# A minibinder against molybdopterin-guanine dinucleotide biosynthesis protein A

The target was molybdopterin-guanine dinucleotide biosynthesis protein A from Alphaproteobacteria.

Target sequence: MTHVTLGIVARRRETSNRWAPVSWAPCAVLPAAPETAPWTRLAAEGAEETWYVGSATLDLHPGETAHYRDNLGSGRPSVWVALRRNGERLEVASLSVDPYEGEALAGDEALILEALPMPAEVEALVAAFVAEFHVEREFYKRKRKPADPNALARRPPRVLGLDRDEEDGR

Starting binder: HPGMLEVRVPVDPALAEQVLFLFKERLKRGFPPGSWAARYRDREIIVKARTEEDLERMERIARELVEEWTERRRQ

Modelled complex:
């Protein structure tokens, strides 16, 4: 079981709705929790404020690696961040990189949910976790007939690209 | 990457996450997409830009944020 602690940032905007004068939404996932105290305003500009909500743990489960692989291969790897109200503050209710868990969270109207871009650091951690723990069920898998072996040999390797030389992060 | 200039700005690791986040937010508002890059490594924020003028402006922004958050931490 692997755990990683992430920092969660939310945006506050004033609205014209007298019955809901303020709206909140998660807006960023920080790849490590900052030292800054939870519920700290980081910036304010006009009708918009940016707040550090706090940290929360992302848990990775070996039994769900197929779902993590689906996320990583989706073209938009995401972290689902759910907030809940606690008095005048928000707190992090849930974090997940499992898209099926994210879909289930969307059904809870008490939560403020967003799918946010997965930071590159988190993407690397999830990919390594999948590589370490994912087990294909070879015995029950129905293979398509092998295509021409030469055609398979000519397939380019799949590249799990970090966009740049971020791995040069020496 | 080719033709980009670089500067490195020291930052206490304890401040790095919020400073880098805020720095990138400022750069997104003030400079064209694709004209800069920023990351944290080895106690430094590393900034790349296409012109020396932009790099100097970005460096000033980064140093101001580092100073602001260093002062807030002392509180």
């Amino acid at each position: 079981m692997t755990h990683v602690t992430l920092g969660i940032v939310a945006r506050r905007r004033e609205t014209s709705n007298r019955w809901a004068p303020v709206s909140w939404a998660p807006c960023a996932v920080l790849p490590a929790a900052p030292e800054t105290a939870p519920w700290t305003r980081l910036a304010a500009e006009g009708a918009e404020e940016t707040w550090y909500v706090g940290s929360a743990t992302l848990d990775l489960h070996p039994g769900e690696t197929a779902h993590y692989r689906d996320n990583l291969g989706s073209g938009r790897p995401s972290v689902w961040v759910a907030l809940r109200r606690n008095g005048e503050r928000l707190e992090v209710a849930s974090l997940s990189v499992d898209p099926y868990e994210g879909e289930a969270l969307a059904g809870d109207e008490a939560l403020i949910l967003e799918a946010l871009p997965m930071p590159a650091e988190v993407e690397a951690l999830v990919a390594a976790f999948v590589a370490e723990f994912h087990v294909e069920r070879e015995f029950y898998k129905r293979k398509r007939k092998p295509a021409d072996p030469n055609a398979l040999a000519r397939r380019p390797p799949r590249v799990l690209g970090l966009d740049r030389d971020e791995e040069d992060g020496r | 990457h080719p033709g980009m200039l670089e500067v490195r700005v020291p930052v206490d690791p304890a401040l790095a996450e919020q400073v880098l986040f805020l720095f990138k937010e400022r750069l997104k508002r003030g400079f064209p997409p694709g004209s800069w890059a920023a990351r944290y490594r080895d106690r430094e924020i590393i900034v790349k830009a296409r012109t020396e003028e932009d790099l100097e402006r970005m460096e000033r922004i980064a140093r101001e944020l580092v100073e602001e958050w260093t002062e807030r931490r002392r509180q």

Every structure and binding outcome described here was computed, with no experimental measurement behind it.

## The first helix and target Leu42

The first mutant carried K28R, replacing a lysine in the binder's first helix that had no lasting contact with the target. The change left predicted affinity about the same. Although the binder shifted, its arginine found no steady partner either, which probably explained the indifference. The starting design remained the reference, the best design so far.

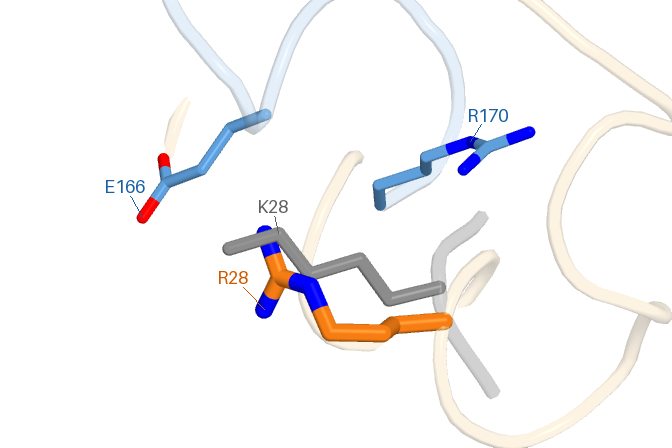
K28R near target Glu166 and Arg170, with the old side chain gray, the new one orange and target residues blue. Each close-up shows one of several predicted models, with close polar atoms joined by dashes; a bond that most other predictions lack is treated as absent in the text.

L22E replaced a first-helix leucine resting against target Leu42, while R39L replaced an unengaged arginine in the binder's second strand. Predicted affinity fell sharply relative to the reference. No reliable bound arrangement emerged. A charge beside Leu42 was a plausible cause, although this pair could not separate the two mutations.

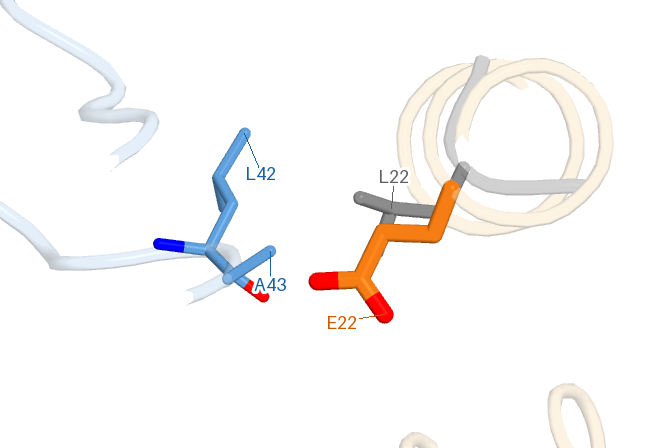
L22E, superimposed on the reference pose, beside target Leu42 and Ala43.

L22D changed only the leucine that met target Leu42. After this mutation, computed affinity was much lower. The binder again lacked a convincing pose, suggesting that a short, charged side chain could not substitute for a hydrophobic contact.

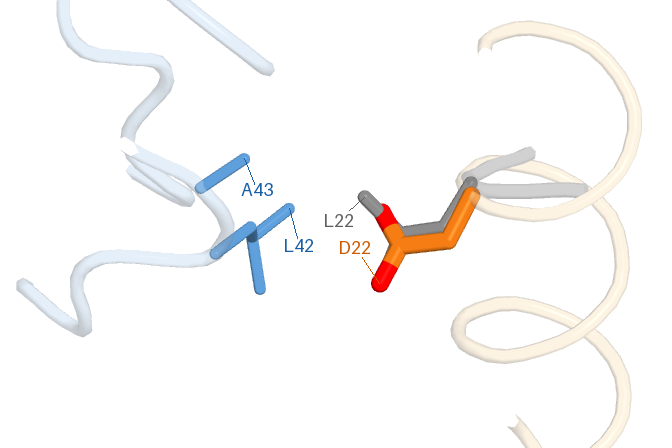
L22D, superimposed on the reference pose, beside target Leu42 and Ala43.

## Between the first helix and the target's acidic tail

F23V and K24R altered adjacent first-helix residues, neither in steady contact with the target. The mutant's predicted affinity increased greatly, and it became the reference. In a shifted pose, binder Arg24 formed a salt bridge with target Glu167 and a hydrogen bond to the backbone of target Asp165. Binder Glu17 and Leu20 also engaged target Arg164, and binder His1 reached target Asp168. Arginine's reach and multiple hydrogen-bond donors plausibly suited this acidic tail. Binder Val23 remained unengaged, but an indirect contribution could not be excluded.

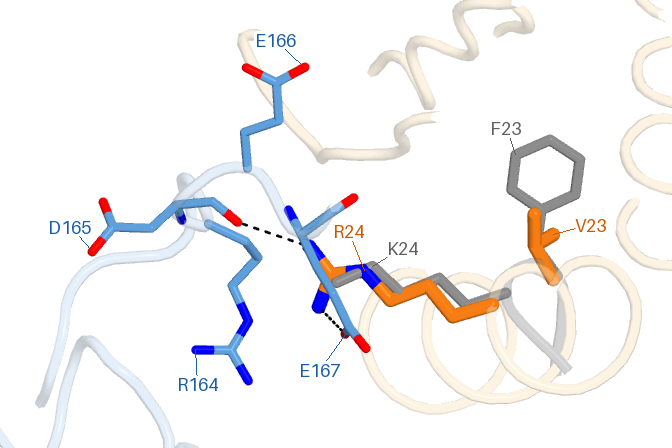
K24R and F23V with target Arg164, Asp165, Glu166 and Glu167.

L22E was next paired with R26K in the same helix, where the leucine touched target Leu42 and the arginine grazed target Glu45. The prediction placed this mutant far below the reference. Its pose was uncertain, as with every acidic replacement at position 22, which implicated the glutamate more than the conservative lysine.

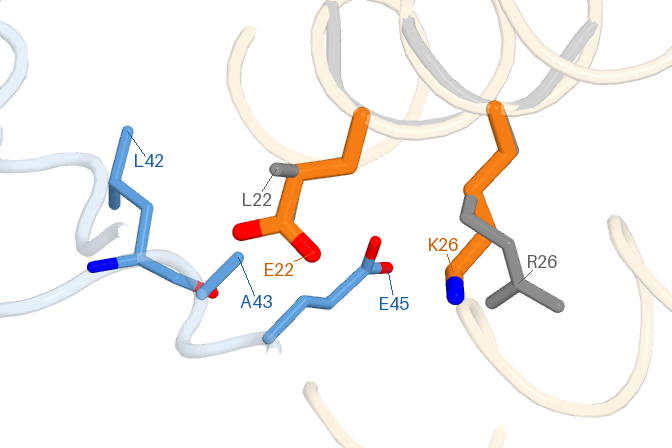
L22E and R26K, superimposed on the reference pose, with target Leu42, Ala43 and Glu45.

P33N changed a loop proline that brushed target Gly169, and A38H a second-strand alanine whose backbone hydrogen-bonded to that of target Glu167. Together they shifted modelled binding unfavorably. Binder His38 kept the bond and leaned on Glu167, while binder Asn33 met target Arg170. However, binder Leu20 and Tyr40 lost target Arg164 and Asp163, respectively, perhaps outweighing the gains.

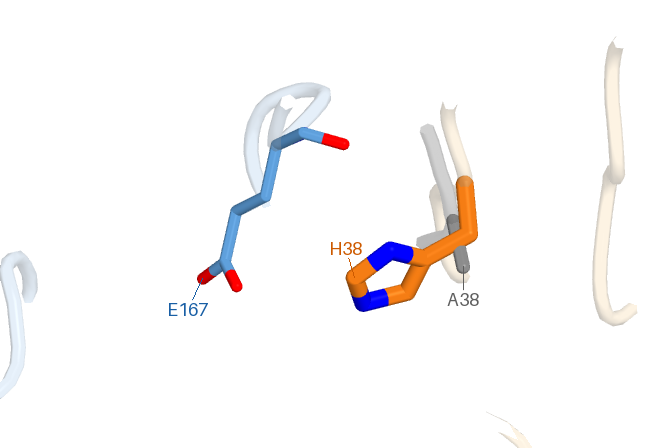
A38H beside target Glu167.

## The hydrophobic patch around target Leu30

H1I replaced the terminal histidine, which hydrogen-bonded to target Asp168, and F21V replaced a first-helix ring lying against target Val9, Ala28, Leu30, Leu42 and Thr50. These changes greatly decreased predicted affinity. The binder could not be placed with confidence. Valine was probably too small to span the patch, although the histidine's loss may also have mattered.

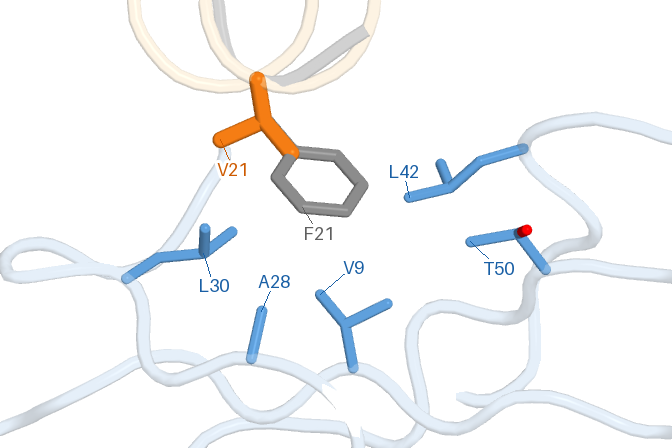
F21V, superimposed on the reference pose, with target Val9, Ala28, Leu30, Leu42 and Thr50.

F21Y added a hydroxyl to the same ring on that largely nonpolar patch. For this mutant, expected affinity fell steeply. The tyrosine retained its neighbors except target Thr50, while binder Glu25 lost its salt bridge to target Arg11. The site apparently accommodated the hydroxyl poorly, whether through crowding or the cost of removing it from water.

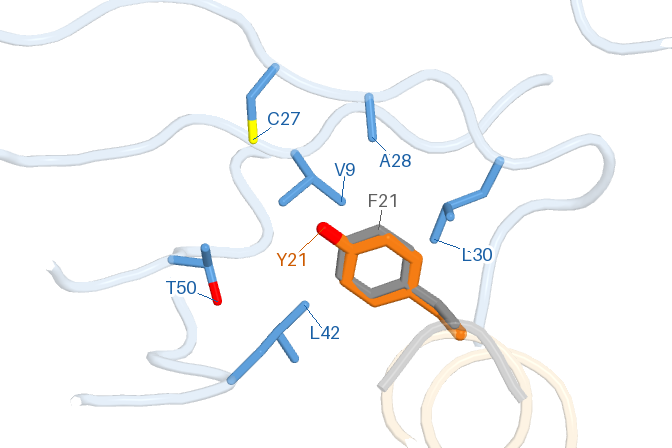
F21Y among target Val9, Cys27, Ala28, Leu30, Leu42 and Thr50.

L22M exchanged the leucine against target Leu42 for a flexible, unbranched side chain. Afterward, predicted affinity was far lower. Methionine still touched Leu42; elsewhere, binder Gln18 gained a hydrogen bond to target Thr36 and binder Arg41 lost target Asp163. Leucine's shape may have mattered, but these contacts did not explain so large a drop.

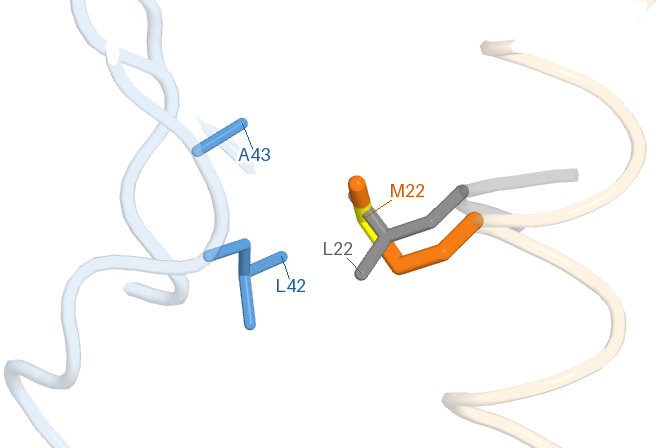
L22M beside target Leu42 and Ala43.

## The binder's second strand

A37Y and R41H replaced strand residues that touched target Glu166 and Asp163, respectively. The mutant's computed affinity decreased. The binder moved, its Tyr37 meeting target Arg170 and its His41 finding no stable partner. Binder Glu17 and Leu20 both lost target Arg164, suggesting that contact with the tail's tip did not repay losses further along it.

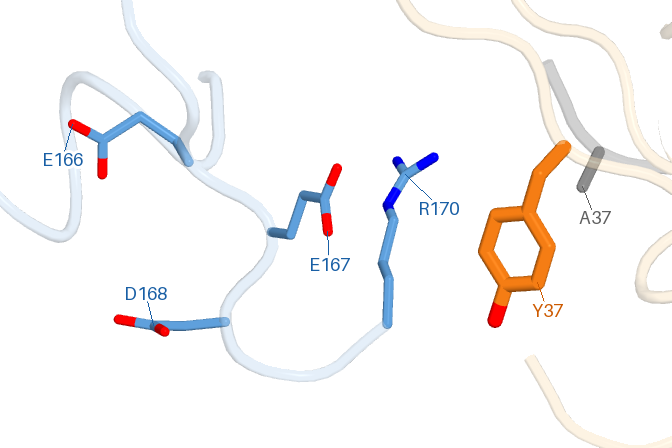
A37Y with target Glu166, Glu167, Asp168 and Arg170.

## The target loop from Pro31 to Thr36

A14G changed a loop alanine touching target Glu35, and Q18M a first-helix glutamine touching target Pro34. Predicted binding placed the pair above the reference, and both were carried forward. In an adjusted pose, binder Gly14 made a backbone-to-backbone hydrogen bond with Glu35, binder Met18 spanned target Pro34 and Leu42, and binder Trp69 reached target Thr40. Glycine's flexibility and methionine's nonpolar chain could each have helped, but neither was tested alone.

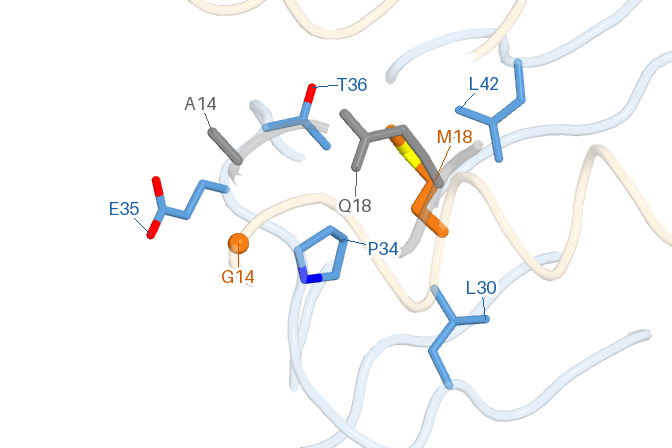
Q18M and A14G with target Leu30, Pro34, Glu35, Thr36 and Leu42.

G14E replaced the glycine bonded to target Glu35, while L22M replaced the leucine against target Leu42. Placed in the reference, they shifted modelled binding very unfavorably. Binder Glu14 lost the backbone bond and brought its negative charge close to Glu35, while the methionine kept Leu42. Repulsion was plausible, but L22M alone had already been very costly in the preceding reference.

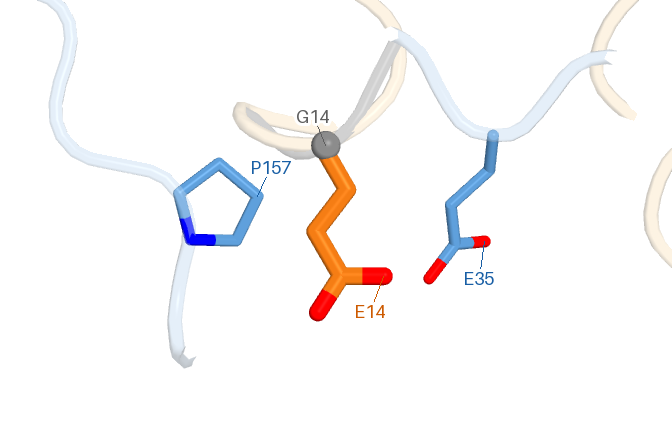
G14E with target Glu35 and Pro157, the reference binder superimposed on the new pose.

M18W put a bulky indole where methionine lay against target Pro34 and Leu42. The change markedly decreased predicted affinity. Tryptophan additionally touched target Leu30, Thr36 and Tyr52, but binder Gly14 lost its backbone bond and binder Trp69 lost target Thr40. The ring seemed to gain contacts by displacing its neighbors.

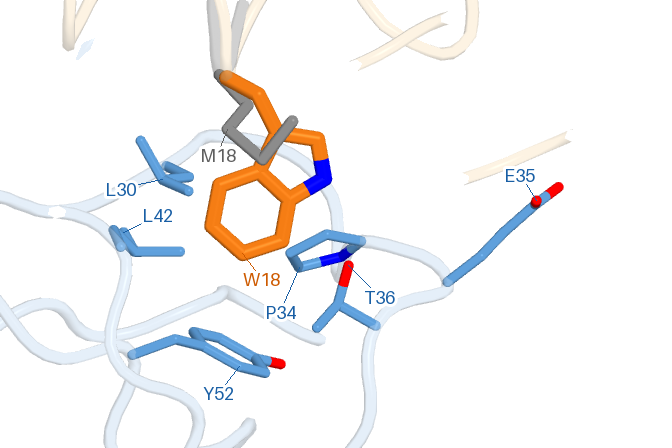
M18W with target Leu30, Pro34, Glu35, Thr36, Leu42 and Tyr52, the reference binder superimposed on the new pose.

G14Y altered the glycine bonded to target Glu35, and W69T a second-helix tryptophan covering target Thr40 and Leu42. Expected affinity fell far below that of the reference. Binder Tyr14 preserved the backbone bond and rested against Glu35, whereas binder Thr69 made no persistent contact. Losing the tryptophan's broad surface was the likelier cause, though it was not isolated.

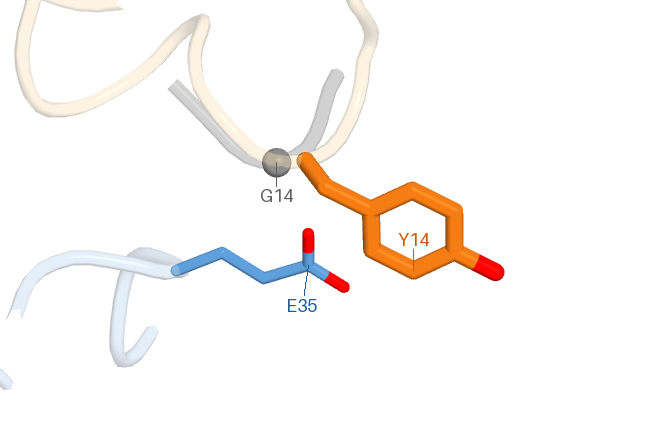
G14Y beside target Glu35.

E17I replaced a first-helix glutamate that touched target Pro31 near the like-charged target Glu121. F21G accompanied it, removing the ring on target Val9, Ala28, Leu30 and Thr50. After these mutations, computed affinity was much lower. Binder Ile17 met target Leu30, Ala32, Ala33 and Pro34, but binder Gly21 only skimmed the patch. The pose shifted, breaking binder Gly14's backbone bond and the salt bridge from binder Arg29 to target Glu45. Glycine probably left the patch uncovered and may have loosened the helix, obscuring isoleucine's own effect.

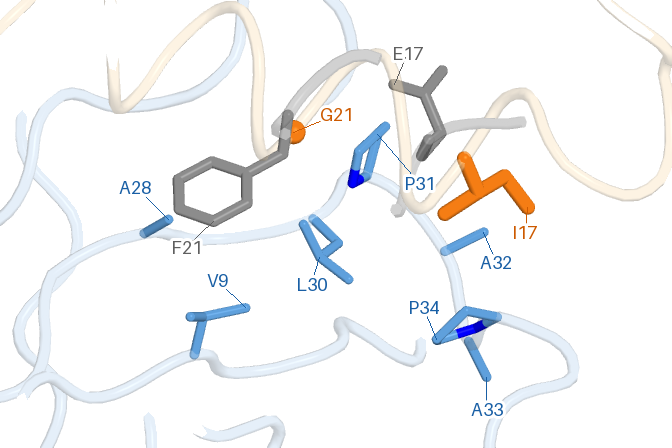
E17I and F21G with target Val9, Ala28, Leu30, Pro31, Ala32, Ala33 and Pro34.

E17Y changed only that glutamate beside target Pro31 and Glu121. The mutant's predicted affinity increased, and it became the reference. Tyrosine lay against target Pro31, Ala32 and Glu121 and hydrogen-bonded to the last, apparently turning a repulsion into an attraction. Binder Arg24 also recovered its salt bridge to target Glu167, and binder Met18 reached target Leu30.

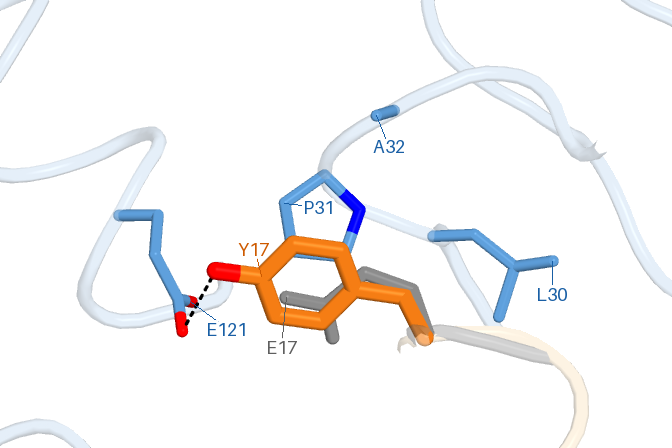
E17Y with target Leu30, Pro31, Ala32 and Glu121, the earlier binder superimposed on the new pose.

M18W was then made in this reference, where methionine touched target Leu30, Pro34 and Leu42. The prediction ranked it far below the reference. Tryptophan traded Leu30 for target Thr36 and Tyr52, while target Glu35 lost both its bond to binder Gly14 and its packing against binder Arg73. The repeated loss of that bond suggested that the ring was too bulky here.

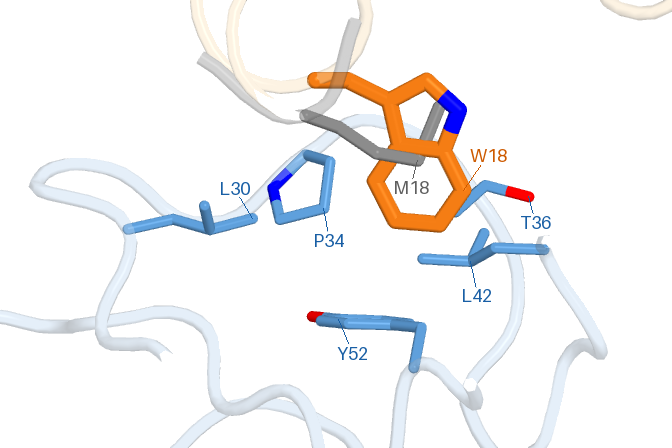
M18W with target Leu30, Pro34, Thr36, Leu42 and Tyr52.

## The whole interface

The best design carried A14G, E17Y, Q18M, F23V and K24R. Its interface was modelled confidently, and its predicted binding far surpassed that of the starting binder.

Final binder: HPGMLEVRVPVDPGLAYMVLFLVRERLKRGFPPGSWAARYRDREIIVKARTEEDLERMERIARELVEEWTERRRQ

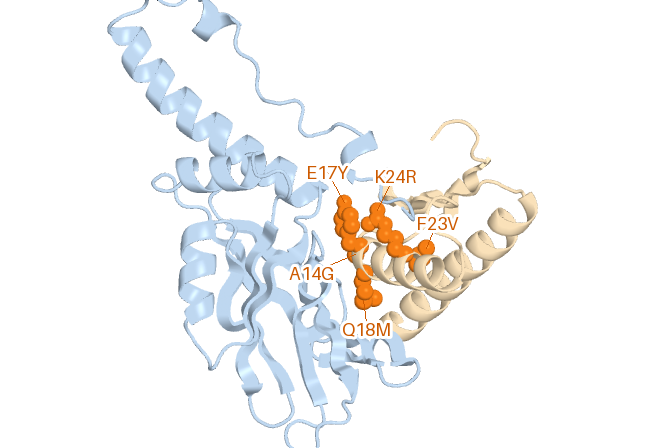
The final complex, with the target pale blue, the binder pale orange and side chains differing from the start as orange spheres.

The predictions favored a closely fitted hydrophobic center on the binder's first helix: phenylalanine at 21 over target Val9, Ala28, Leu30 and Thr50, leucine at 22 against target Leu42, and a flexible methionine at 18 beside target Pro34. Binder Trp69 extended this surface over target Thr40.

Around that center, they favored complementary polar contacts. Binder Tyr17 paired with target Glu121, and binder Gly14 with the backbone of target Glu35. Binder Arg24, introduced together with Val23, met the acidic tail alongside binder Lys28, Arg39, Lys48 and the second strand's backbone. Binder Glu25 and Arg29 formed salt bridges with target Arg11 and Glu45, respectively.

The predictions argued against acidic residues or methionine at binder position 22, tyrosine at 21 and tryptophan at 18. Small residues at 21, glutamate at 14 and threonine at 69 were also suspect, although each was seen only alongside another mutation. Larger side chains tended to fare poorly when their new contacts came at the expense of existing ones.